Side-chain swaps in an antibody against the cation-independent mannose-6-phosphate receptor

The starting design was an antibody Fv set against a loop-rich patch on one domain of the cation-independent mannose-6-phosphate receptor. Nothing here was measured: structures and binding effects alike were computed. Numbering is sequential along each chain.

Target: LLCGVSDGKQRFDLSALARHSELEQNWEAVDGSQREAEKKHFFINICHRVLQTGQARGCPEDAAVCAVDKNGSKNLGRFISSPTREKGNIQLSYSDGDECGGGQKIITNITLMCKPGDLESAPVLTTSRADGCFYEFEWRTAAACVL

Starting design: VH: QVQLVQSGAEVKKPGASVKVSCKAFGYTFTDYYLHWVRQAPGQGLEWVGWINPNSGGTNYAQKFKGRVTMTRDTSISTAYMELSRLRSDDTAVYYCARDEGYSYGFFDYWGQGTMVTVSS VL: DIQMTQSPSSVSASVGDRVTIACRASQSISSYLNWYQQRPGKAPQLLIYAASSLQSGVPSRFSGSGSGTDFTLTINSLQPEDFATYYCQQSWRIPYTFGGGTKLEIK

The predicted pose of the binder on its target:
């Protein structure tokens, strides 16, 4: 598996966003549209499983995205595919998450968009499908810019 | 009014199994993880593992993997811990404790403890 | 596993004294540190969670501080009911681990 993509003459490398050490922190997003008691916290890693520390300590071992609320944690997808170029952006598709009904497993897509000079941004939840089987995040970051 | 009530003391021989129960009162049983923590006589506290009563998902300390099984019955708001192949150093008080969920992982309510004695 | 080291292992003090108990983690645990009081023959009771947040119903003479690796529990104006054993516990990573305990005895 690669943590980058090459598109002819352009090369992209997302490895600066990867968190490997238990002393680091996962990337986070919160679904702020929920009431306080129903809030979901999303723990995200790039090209790596979520670090099982802090609020993410109970996340499933191989999750690359994990949702946590007061009812527990869910695997929202695993890093089992390399990133691709999608409409001028970079997409990570994390698949083979927890079961979510009808024999389906949860999939999460992260679309990374180049924003020069911005390394302090965070992923933002843009889609949470009502059946619980699909999630989408967008992330504007300098890490998504061409090398 | 949150209360965790555990089953009574047990005396077992080495090689046997023990199953301790923990019945929850005063809150929605499936909203909080339940943990098991043990304390050998005159010793400190040792975490055994947790169960998520909603899903039945468990996590055990490595030391106990293969010998411990945690289960629950949501219809009677009761959690169970079974420890097999008992040996004398398993003699301890076993506590169940409620975890606040996804926040800072603290045990806000504890059962009264169940003494398990393993002796020949 | 994260080792939690408490000091001192015991302390003798008088009613009205100020007592400080230290807890050190073998790696950073952020603020994922909780404190418990255990009286002889009883289950532990939560005092402090998230390093410094006082549990409901716990007297304000108890306080906690620290983050990262070094944490303290402070009891101001010690009362007779405070003679017990105190444990710190980390919840940063599984398995949860406890300090060895600090026994607080009446002088």
């Amino acid at each position: 598996l690669l943590c980058g993509v090459s598109d002819g003459k352009q090369r992209f490398d997302l490895s600066a966003l990867a968190r490997h050490s238990e002393l680091e922190q996962n990337w986070e997003a919160v679904d702020g549209s929920q009431r306080e008691a129903e809030k979901k916290h999303f723990f995200i890693n790039i090209c790596h499983r979520v670090l099982q520390t802090g609020q993410a300590r109970g996340c499933p071992e191989d999750a690359a995205v994990c949702a946590v609320d007061k009812n527990g944690s869910k695997n929202l997808g695993r890093f089992i595919s390399s990133p691709t170029r999608e409409k001028g952006n970079i997409q990570l598709s994390y698949s083979d998450g927890d079961e979510c009904g009808g024999g389906q497993k949860i999939i999460t897509n992260i679309t990374l968009m180049c924003k020069p000079g911005d390394l302090e941004s965070a992923p933002v939840l843009t889609t949470s499908r009502a059946d619980g089987c699909f999630y989408e995040f967008e992330w504007r970051t300098a890490a998504a810019c061409v090398l | 009014q949150v209360q965790l009530v555990q089953s009574g003391a047990e005396v077992k021989k080495p090689g046997a199994s023990v199953k301790v129960s923990c019945k929850a009162f005063g809150y929605t049983f499936t909203d909080y993880y339940l943990h098991w923590v043990r304390q050998a006589p005159g010793q400190g506290l040792e975490w055994v593992g947790w169960i998520n009563p909603n899903s039945g998902g468990t996590n055990y300390a490595q030391k106990f993997k293969g010998r411990v099984t945690m289960t629950r019955d949501t219809s009677i708001s009761t959690a169970y811990m079974e420890l097999s192949r008992l040996r004398s150093d398993d003699t301890a008080v076993y506590y169940c404790a409620r975890d606040e969920g996804y926040s800072y992982g603290f045990f806000d309510y504890w059962g009264q403890g169940t003494m398990v004695t393993v002796s020949s | 596993d994260i080792q939690m080291t408490q000091s001192p292992s015991s302390v003798s003090a008088s009613v009205g004294d100020r007592v400080t108990i230290a807890c050190r983690a073998s790696q950073s645990i952020s603020s994922y540190l909780n404190w418990y009081q255990q009286r002889p023959g009883k289950a532990p009771q939560l005092l402090i969670y998230a390093a410094s947040s006082l549990q409901s119903g716990v007297p304000s003479r108890f306080s906690g501080s620290g983050s990262g690796t070094d944490f303290t529990l402070t009891i101001n104006s010690l009362q007779p009911e405070d003679f017990a054993t105190y444990y710190c516990q980390q919840s940063w990573r599984i398995p949860y681990t406890f300090g060895g305990g600090t026994k607080l005895e009446i002088k």

Target R57 was central, hydrogen-bonded to light-chain Y96 and the backbones of light-chain S91 and heavy-chain S103. On one side, light-chain Y32 and W92 covered target T53 to Q55, and light-chain R93 paired with target E22. On the other, heavy-chain Y33, N52 and Y102 met target V68 to G72, while heavy-chain W50 rested on target G58.

Round 1 tried heavy-chain G57R + light-chain W92Y. The glycine had no lasting contact; the tryptophan lay on target T53 and G54, bonding backbone to backbone with G54. The variant was predicted to bind far worse and was dropped. Its placement was unreliable, so contacts could not explain the loss.

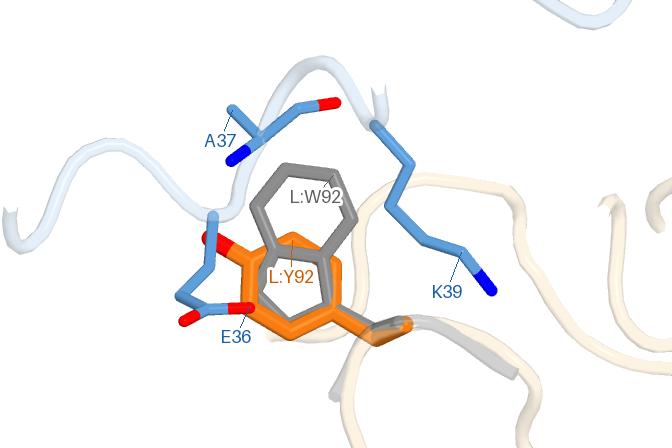
Light-chain W92Y is shown with the old side chain gray, the new one orange, and target E36, A37 and K39 blue. Throughout, dashed lines are the polar contacts of just the one model drawn; some don't hold up in repeat predictions, and the text doesn't count them.

Round 2 tried heavy-chain N59K + light-chain W92Y, replacing an unengaged asparagine and the same tryptophan. Our screen predicted slightly weaker binding, and the start remained the running best. The lysine found no partner, while the tyrosine kept the tryptophan's contacts and added a hydrogen bond to the target E22 backbone. These contacts left the decline unexplained.

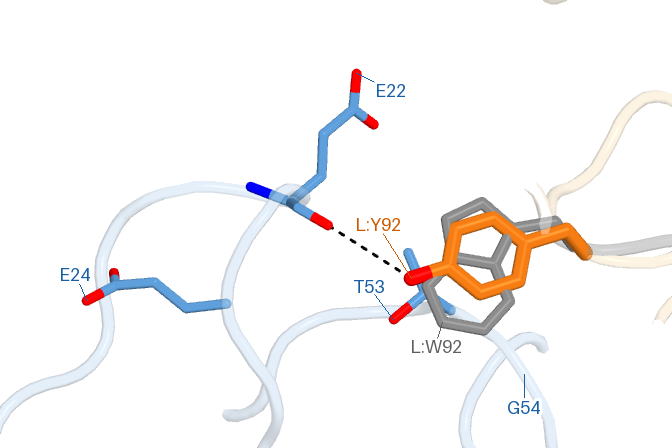
Light-chain W92Y is shown with target E22, E24, T53 and G54.

Round 3 made light-chain Y32W + W92Y. Both old rings touched target G54, and Y32 also bonded to the target Q55 backbone. The computed effect was strongly unfavorable, and the pair was discarded. No dependable pose emerged; perhaps the bulkier indole did not fit where the tyrosine had.

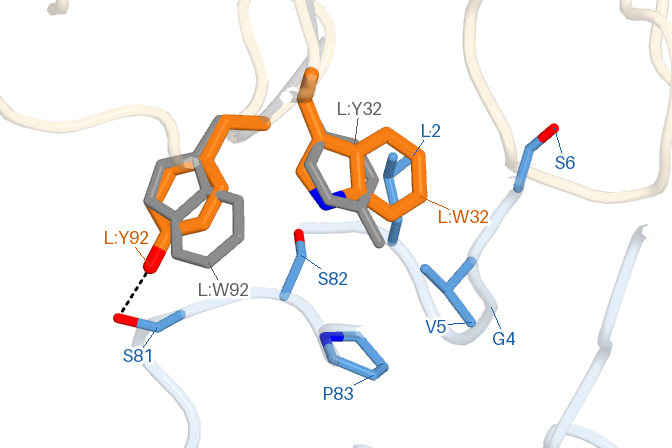
Light-chain Y32W + W92Y is shown with target L2, G4 to S6 and S81 to P83.

Round 4 made light-chain S30Y + W92Y, changing a serine without steady contacts and the tryptophan over target T53 and G54. The pair was notable for greatly impairing predicted binding and was not kept. The model could not place it with confidence, leaving the cause open.

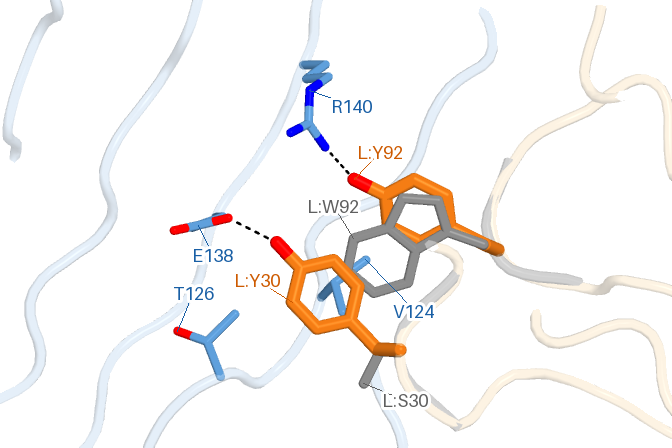
Light-chain S30Y + W92Y is shown with target V124, T126, E138 and R140.

Round 5 combined heavy-chain E100P + G101W with light-chain R93K. The glutamate had no steady partner, the glycine grazed target R57, and the arginine formed a salt bridge with target E22. This variant was predicted to bind better and became the running best. The tryptophan lay against target V68 and G72 and bonded through its backbone to target R57; the lysine kept the bridge, and the proline stayed unengaged. Burying a large ring plausibly helped, though no swap was isolated.

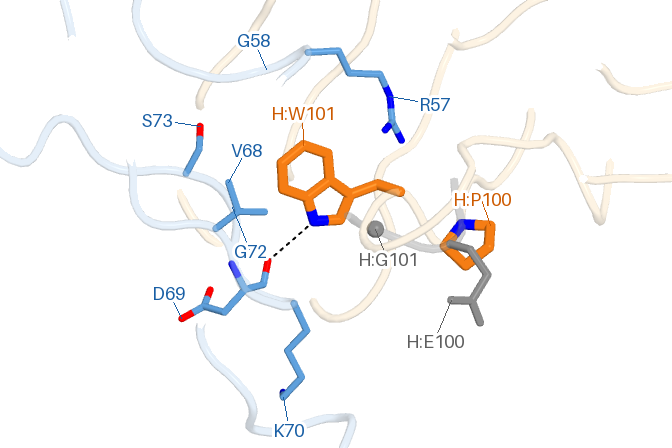
Heavy-chain E100P + G101W is shown with target R57, V68, K70 and G72.

Round 6 combined heavy-chain D99E + P100D, at positions without steady contacts, with light-chain W92Y + K93R, which faced target T53, G54 and E22. The screen predicted stronger binding, and all four were carried forward. Heavy-chain E99 formed a salt bridge with target R57, probably because glutamate reaches one carbon farther than aspartate. Light-chain Y92 bonded to the target E22 backbone, and heavy-chain N52 and N54 to that of target K70, although heavy-chain W101 lost its contacts with target R57 and G72. The new charge pair was a likely but unproven contributor.

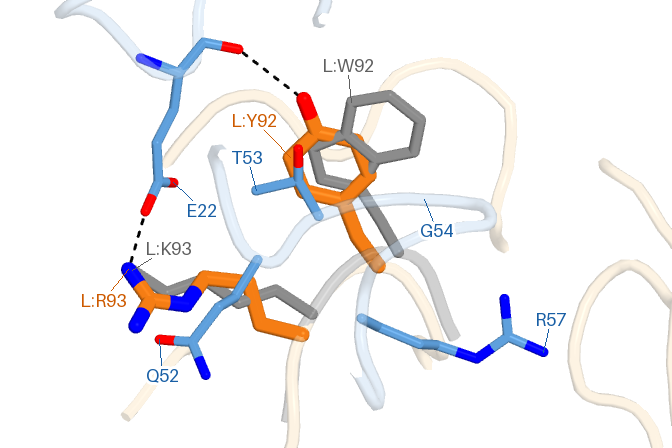
Light-chain W92Y + K93R is shown with target E22, T53, G54 and R57.

Round 7 tried heavy-chain N59R + K65Q with light-chain R24Q + S30R, none at a position in steady contact. The computed effect was about neutral, and the running best stood. Heavy-chain R59 bonded to the backbone of target G58 and C59, and light-chain R30 touched target Q25. Desolvating and ordering long side chains may have offset these gains.

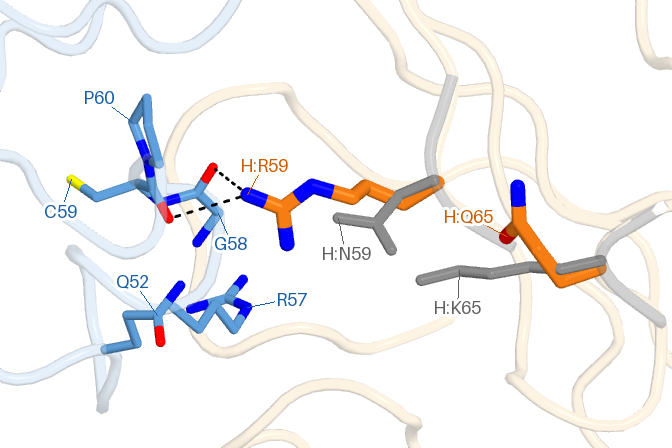
Heavy-chain N59R + K65Q is shown with target Q52 and R57 to P60.

Round 8 made light-chain R93K alone, where arginine bridged to target E22 and touched T53. The swap was instructive because predicted binding hardly moved; it was not adopted. Lysine lost the threonine contact but kept the bridge, suggesting that either positive side chain would serve.

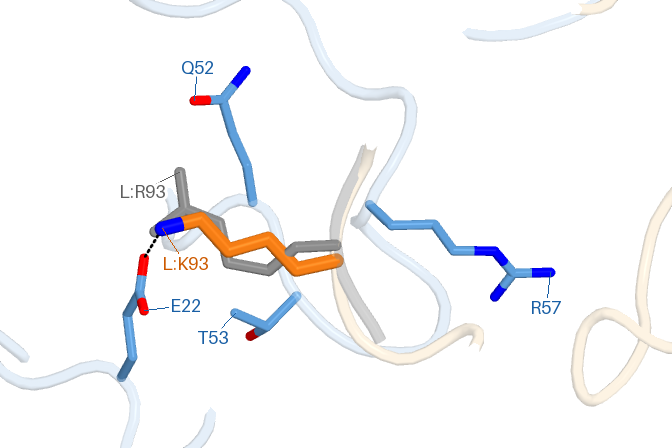
Light-chain R93K is shown with target E22, Q52, T53 and R57.

Round 9 made heavy-chain Y33S, removing a ring that only brushed target G72 and S73. The modelled interface bound far worse, so tyrosine stayed. Serine made no lasting contact, heavy-chain N52 and N54 lost their bonds to the target K70 backbone, and heavy-chain W101 gained contacts with target G58 and G72. The ring had probably braced the neighboring loops.

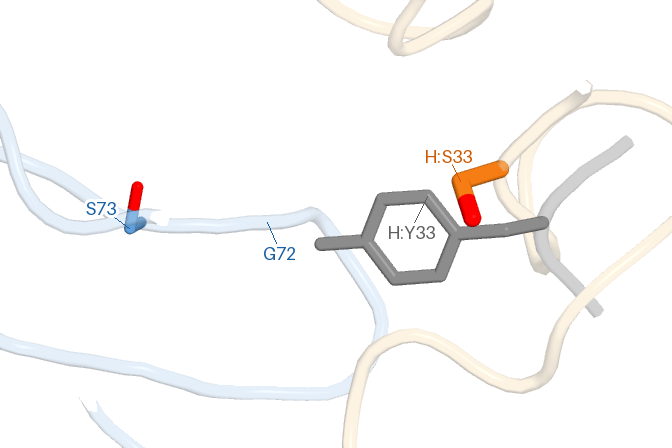
Heavy-chain Y33S is shown with target G72 and S73.

Round 10 joined heavy-chain N59R to light-chain S28Y + S30Y. Of the old residues, only S28 reached the target, grazing L23. The screen predicted little change, and none was kept. The arginine again bonded to target G58 and C59, and the tyrosines met target L23 and Q25, but light-chain R93 lost its bridge to target E22. Gains and losses may have cancelled.

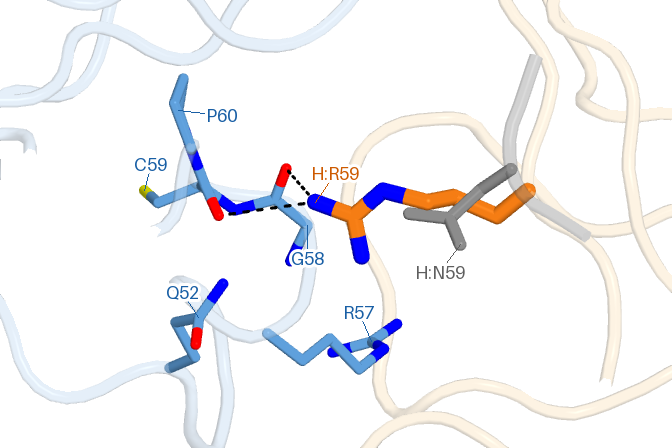
Heavy-chain N59R is shown with target Q52 and R57 to P60.

Round 11 made light-chain Y92W, replacing the tyrosine that covered target T53 and G54 and bonded to the E22 backbone. The predicted effect was roughly neutral, and tyrosine remained. Tryptophan gave up that bond but kept the packing and the backbone link to target G54, so the hydroxyl appeared dispensable.

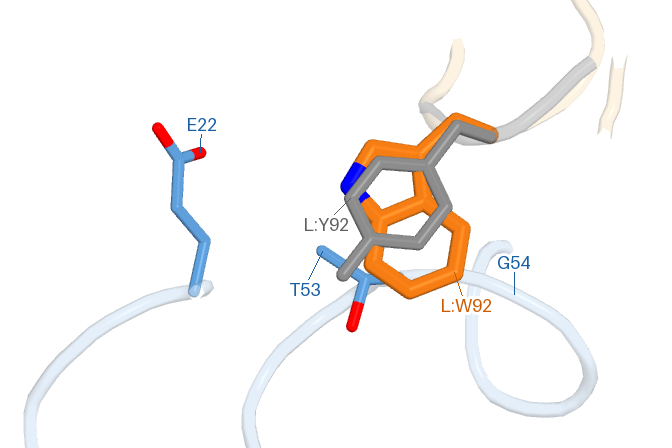
Light-chain Y92W is shown with target E22, T53 and G54.

Round 12 made light-chain S31N + R93K. The serine had no steady partner, and the arginine touched target E22 and T53. The pair merited attention for slightly improving predicted binding, and became the running best. Lysine kept the salt bridge, while asparagine made no lasting contact. Since R93K alone had been neutral, S31N or the combination presumably helped, for reasons the contacts did not reveal.

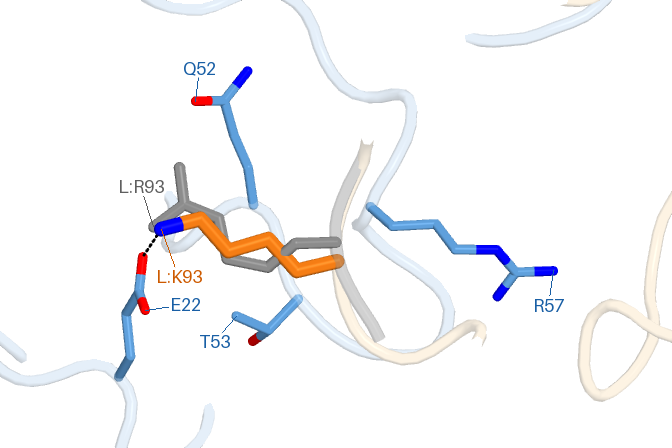
Light-chain R93K is shown with target E22, Q52, T53 and R57.

Round 13 made heavy-chain S103H, at a serine whose backbone bonded to target Q55 and R57. This variant was expected to bind far worse and was dropped. Histidine kept the bond to target R57, lost that to Q55, and reached the backbone of D69 and K70. Heavy-chain N52 and S55 meanwhile lost their bonds to target K70 and N71, suggesting that the larger side chain disturbed the fit around that loop.

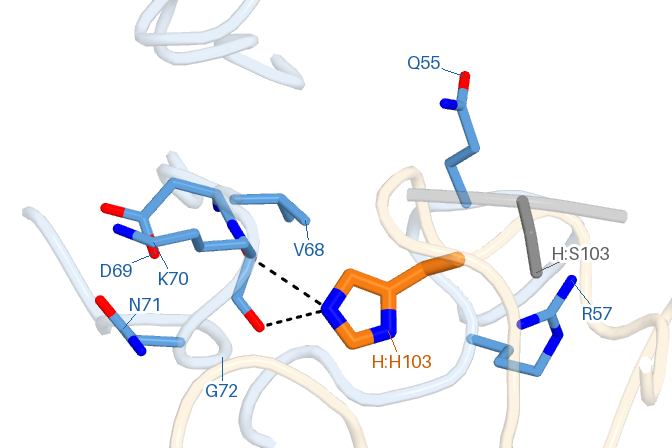
Heavy-chain S103H is shown with target Q55, R57 and V68 to G72.

Round 14 tried heavy-chain N59R + light-chain Y92W, changing the unengaged asparagine and the tyrosine beside target E22, T53 and G54. The screen predicted essentially unchanged binding, and neither was adopted. Arginine bonded to the backbone of target G58 and C59, heavy-chain D31 paired with target K70, and tryptophan lacked the bond to target E22. Again, added polar contacts seemed to repay little more than their cost.

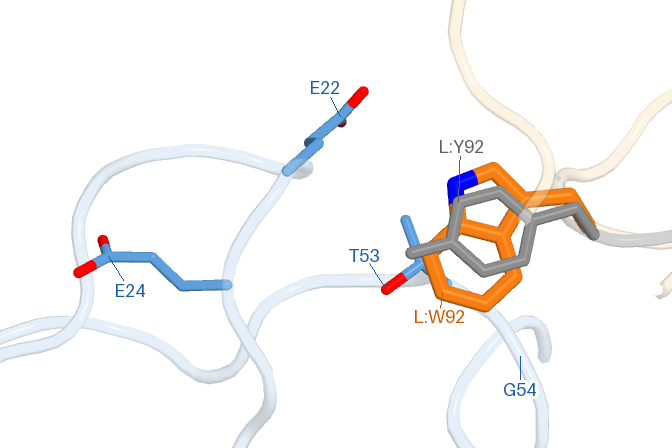
Light-chain Y92W is shown with target E22, E24, T53 and G54.

Round 15 made light-chain Y92W alone, with the same old contacts and lysine now next door. The computed effect was about neutral, and tyrosine stayed. The ring's bond to target E22 disappeared, as did that from light-chain Y32 to the target Q55 backbone, but the preserved contacts with target T53 and G54 apparently sufficed.

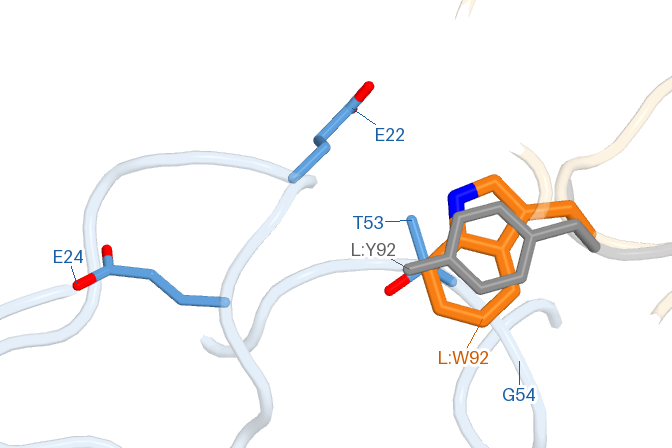
Light-chain Y92W is shown with target E22, E24, T53 and G54.

The best design overall came from round 12 and carried heavy-chain D99E + E100D + G101W and light-chain S31N + W92Y + R93K. It was predicted to bind far better than the start, with a confidently modelled interface.

Final design: VH: QVQLVQSGAEVKKPGASVKVSCKAFGYTFTDYYLHWVRQAPGQGLEWVGWINPNSGGTNYAQKFKGRVTMTRDTSISTAYMELSRLRSDDTAVYYCAREDWYSYGFFDYWGQGTMVTVSS VL: DIQMTQSPSSVSASVGDRVTIACRASQSISNYLNWYQQRPGKAPQLLIYAASSLQSGVPSRFSGSGSGTDFTLTINSLQPEDFATYYCQQSYKIPYTFGGGTKLEIK

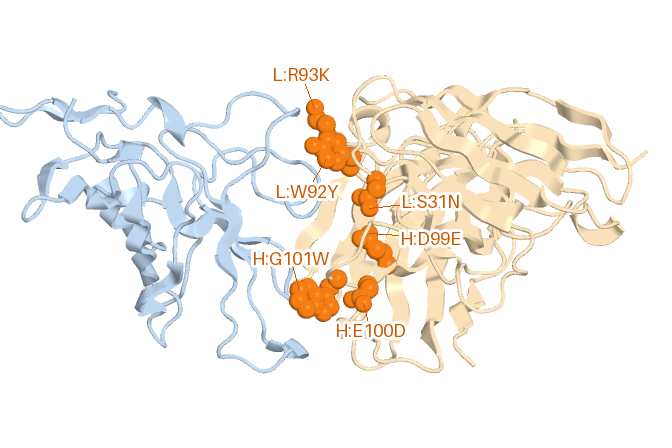
The final complex is shown with the target pale blue, the binder pale orange, and side chains that differ from the start as orange spheres.

The predictions favored a binder that surrounded target R57 with a carboxylate at heavy-chain E99, the ring of light-chain Y96, and backbone bonds from light-chain S91 and heavy-chain S103. They favored aromatic flanks: heavy-chain W101 and Y102 over target H41 and V68, light-chain Y32 over target G54 and Q55, and tyrosine or tryptophan at light-chain 92 over target T53 and G54. Either lysine or arginine at light-chain 93 suited target E22, while the small polar heavy-chain N52, N54 and S55 held target K70 and N71.

The predictions argued against trimming heavy-chain Y33 to serine or enlarging heavy-chain S103 to histidine. Heavy-chain G57R and light-chain Y32W were also suspect, though tested only alongside light-chain W92Y, and light-chain S30Y appeared in both a very poor combination and a neutral one. Adding contacts at the rim, through heavy-chain 59 or light-chain 28 and 30, brought no predicted gain.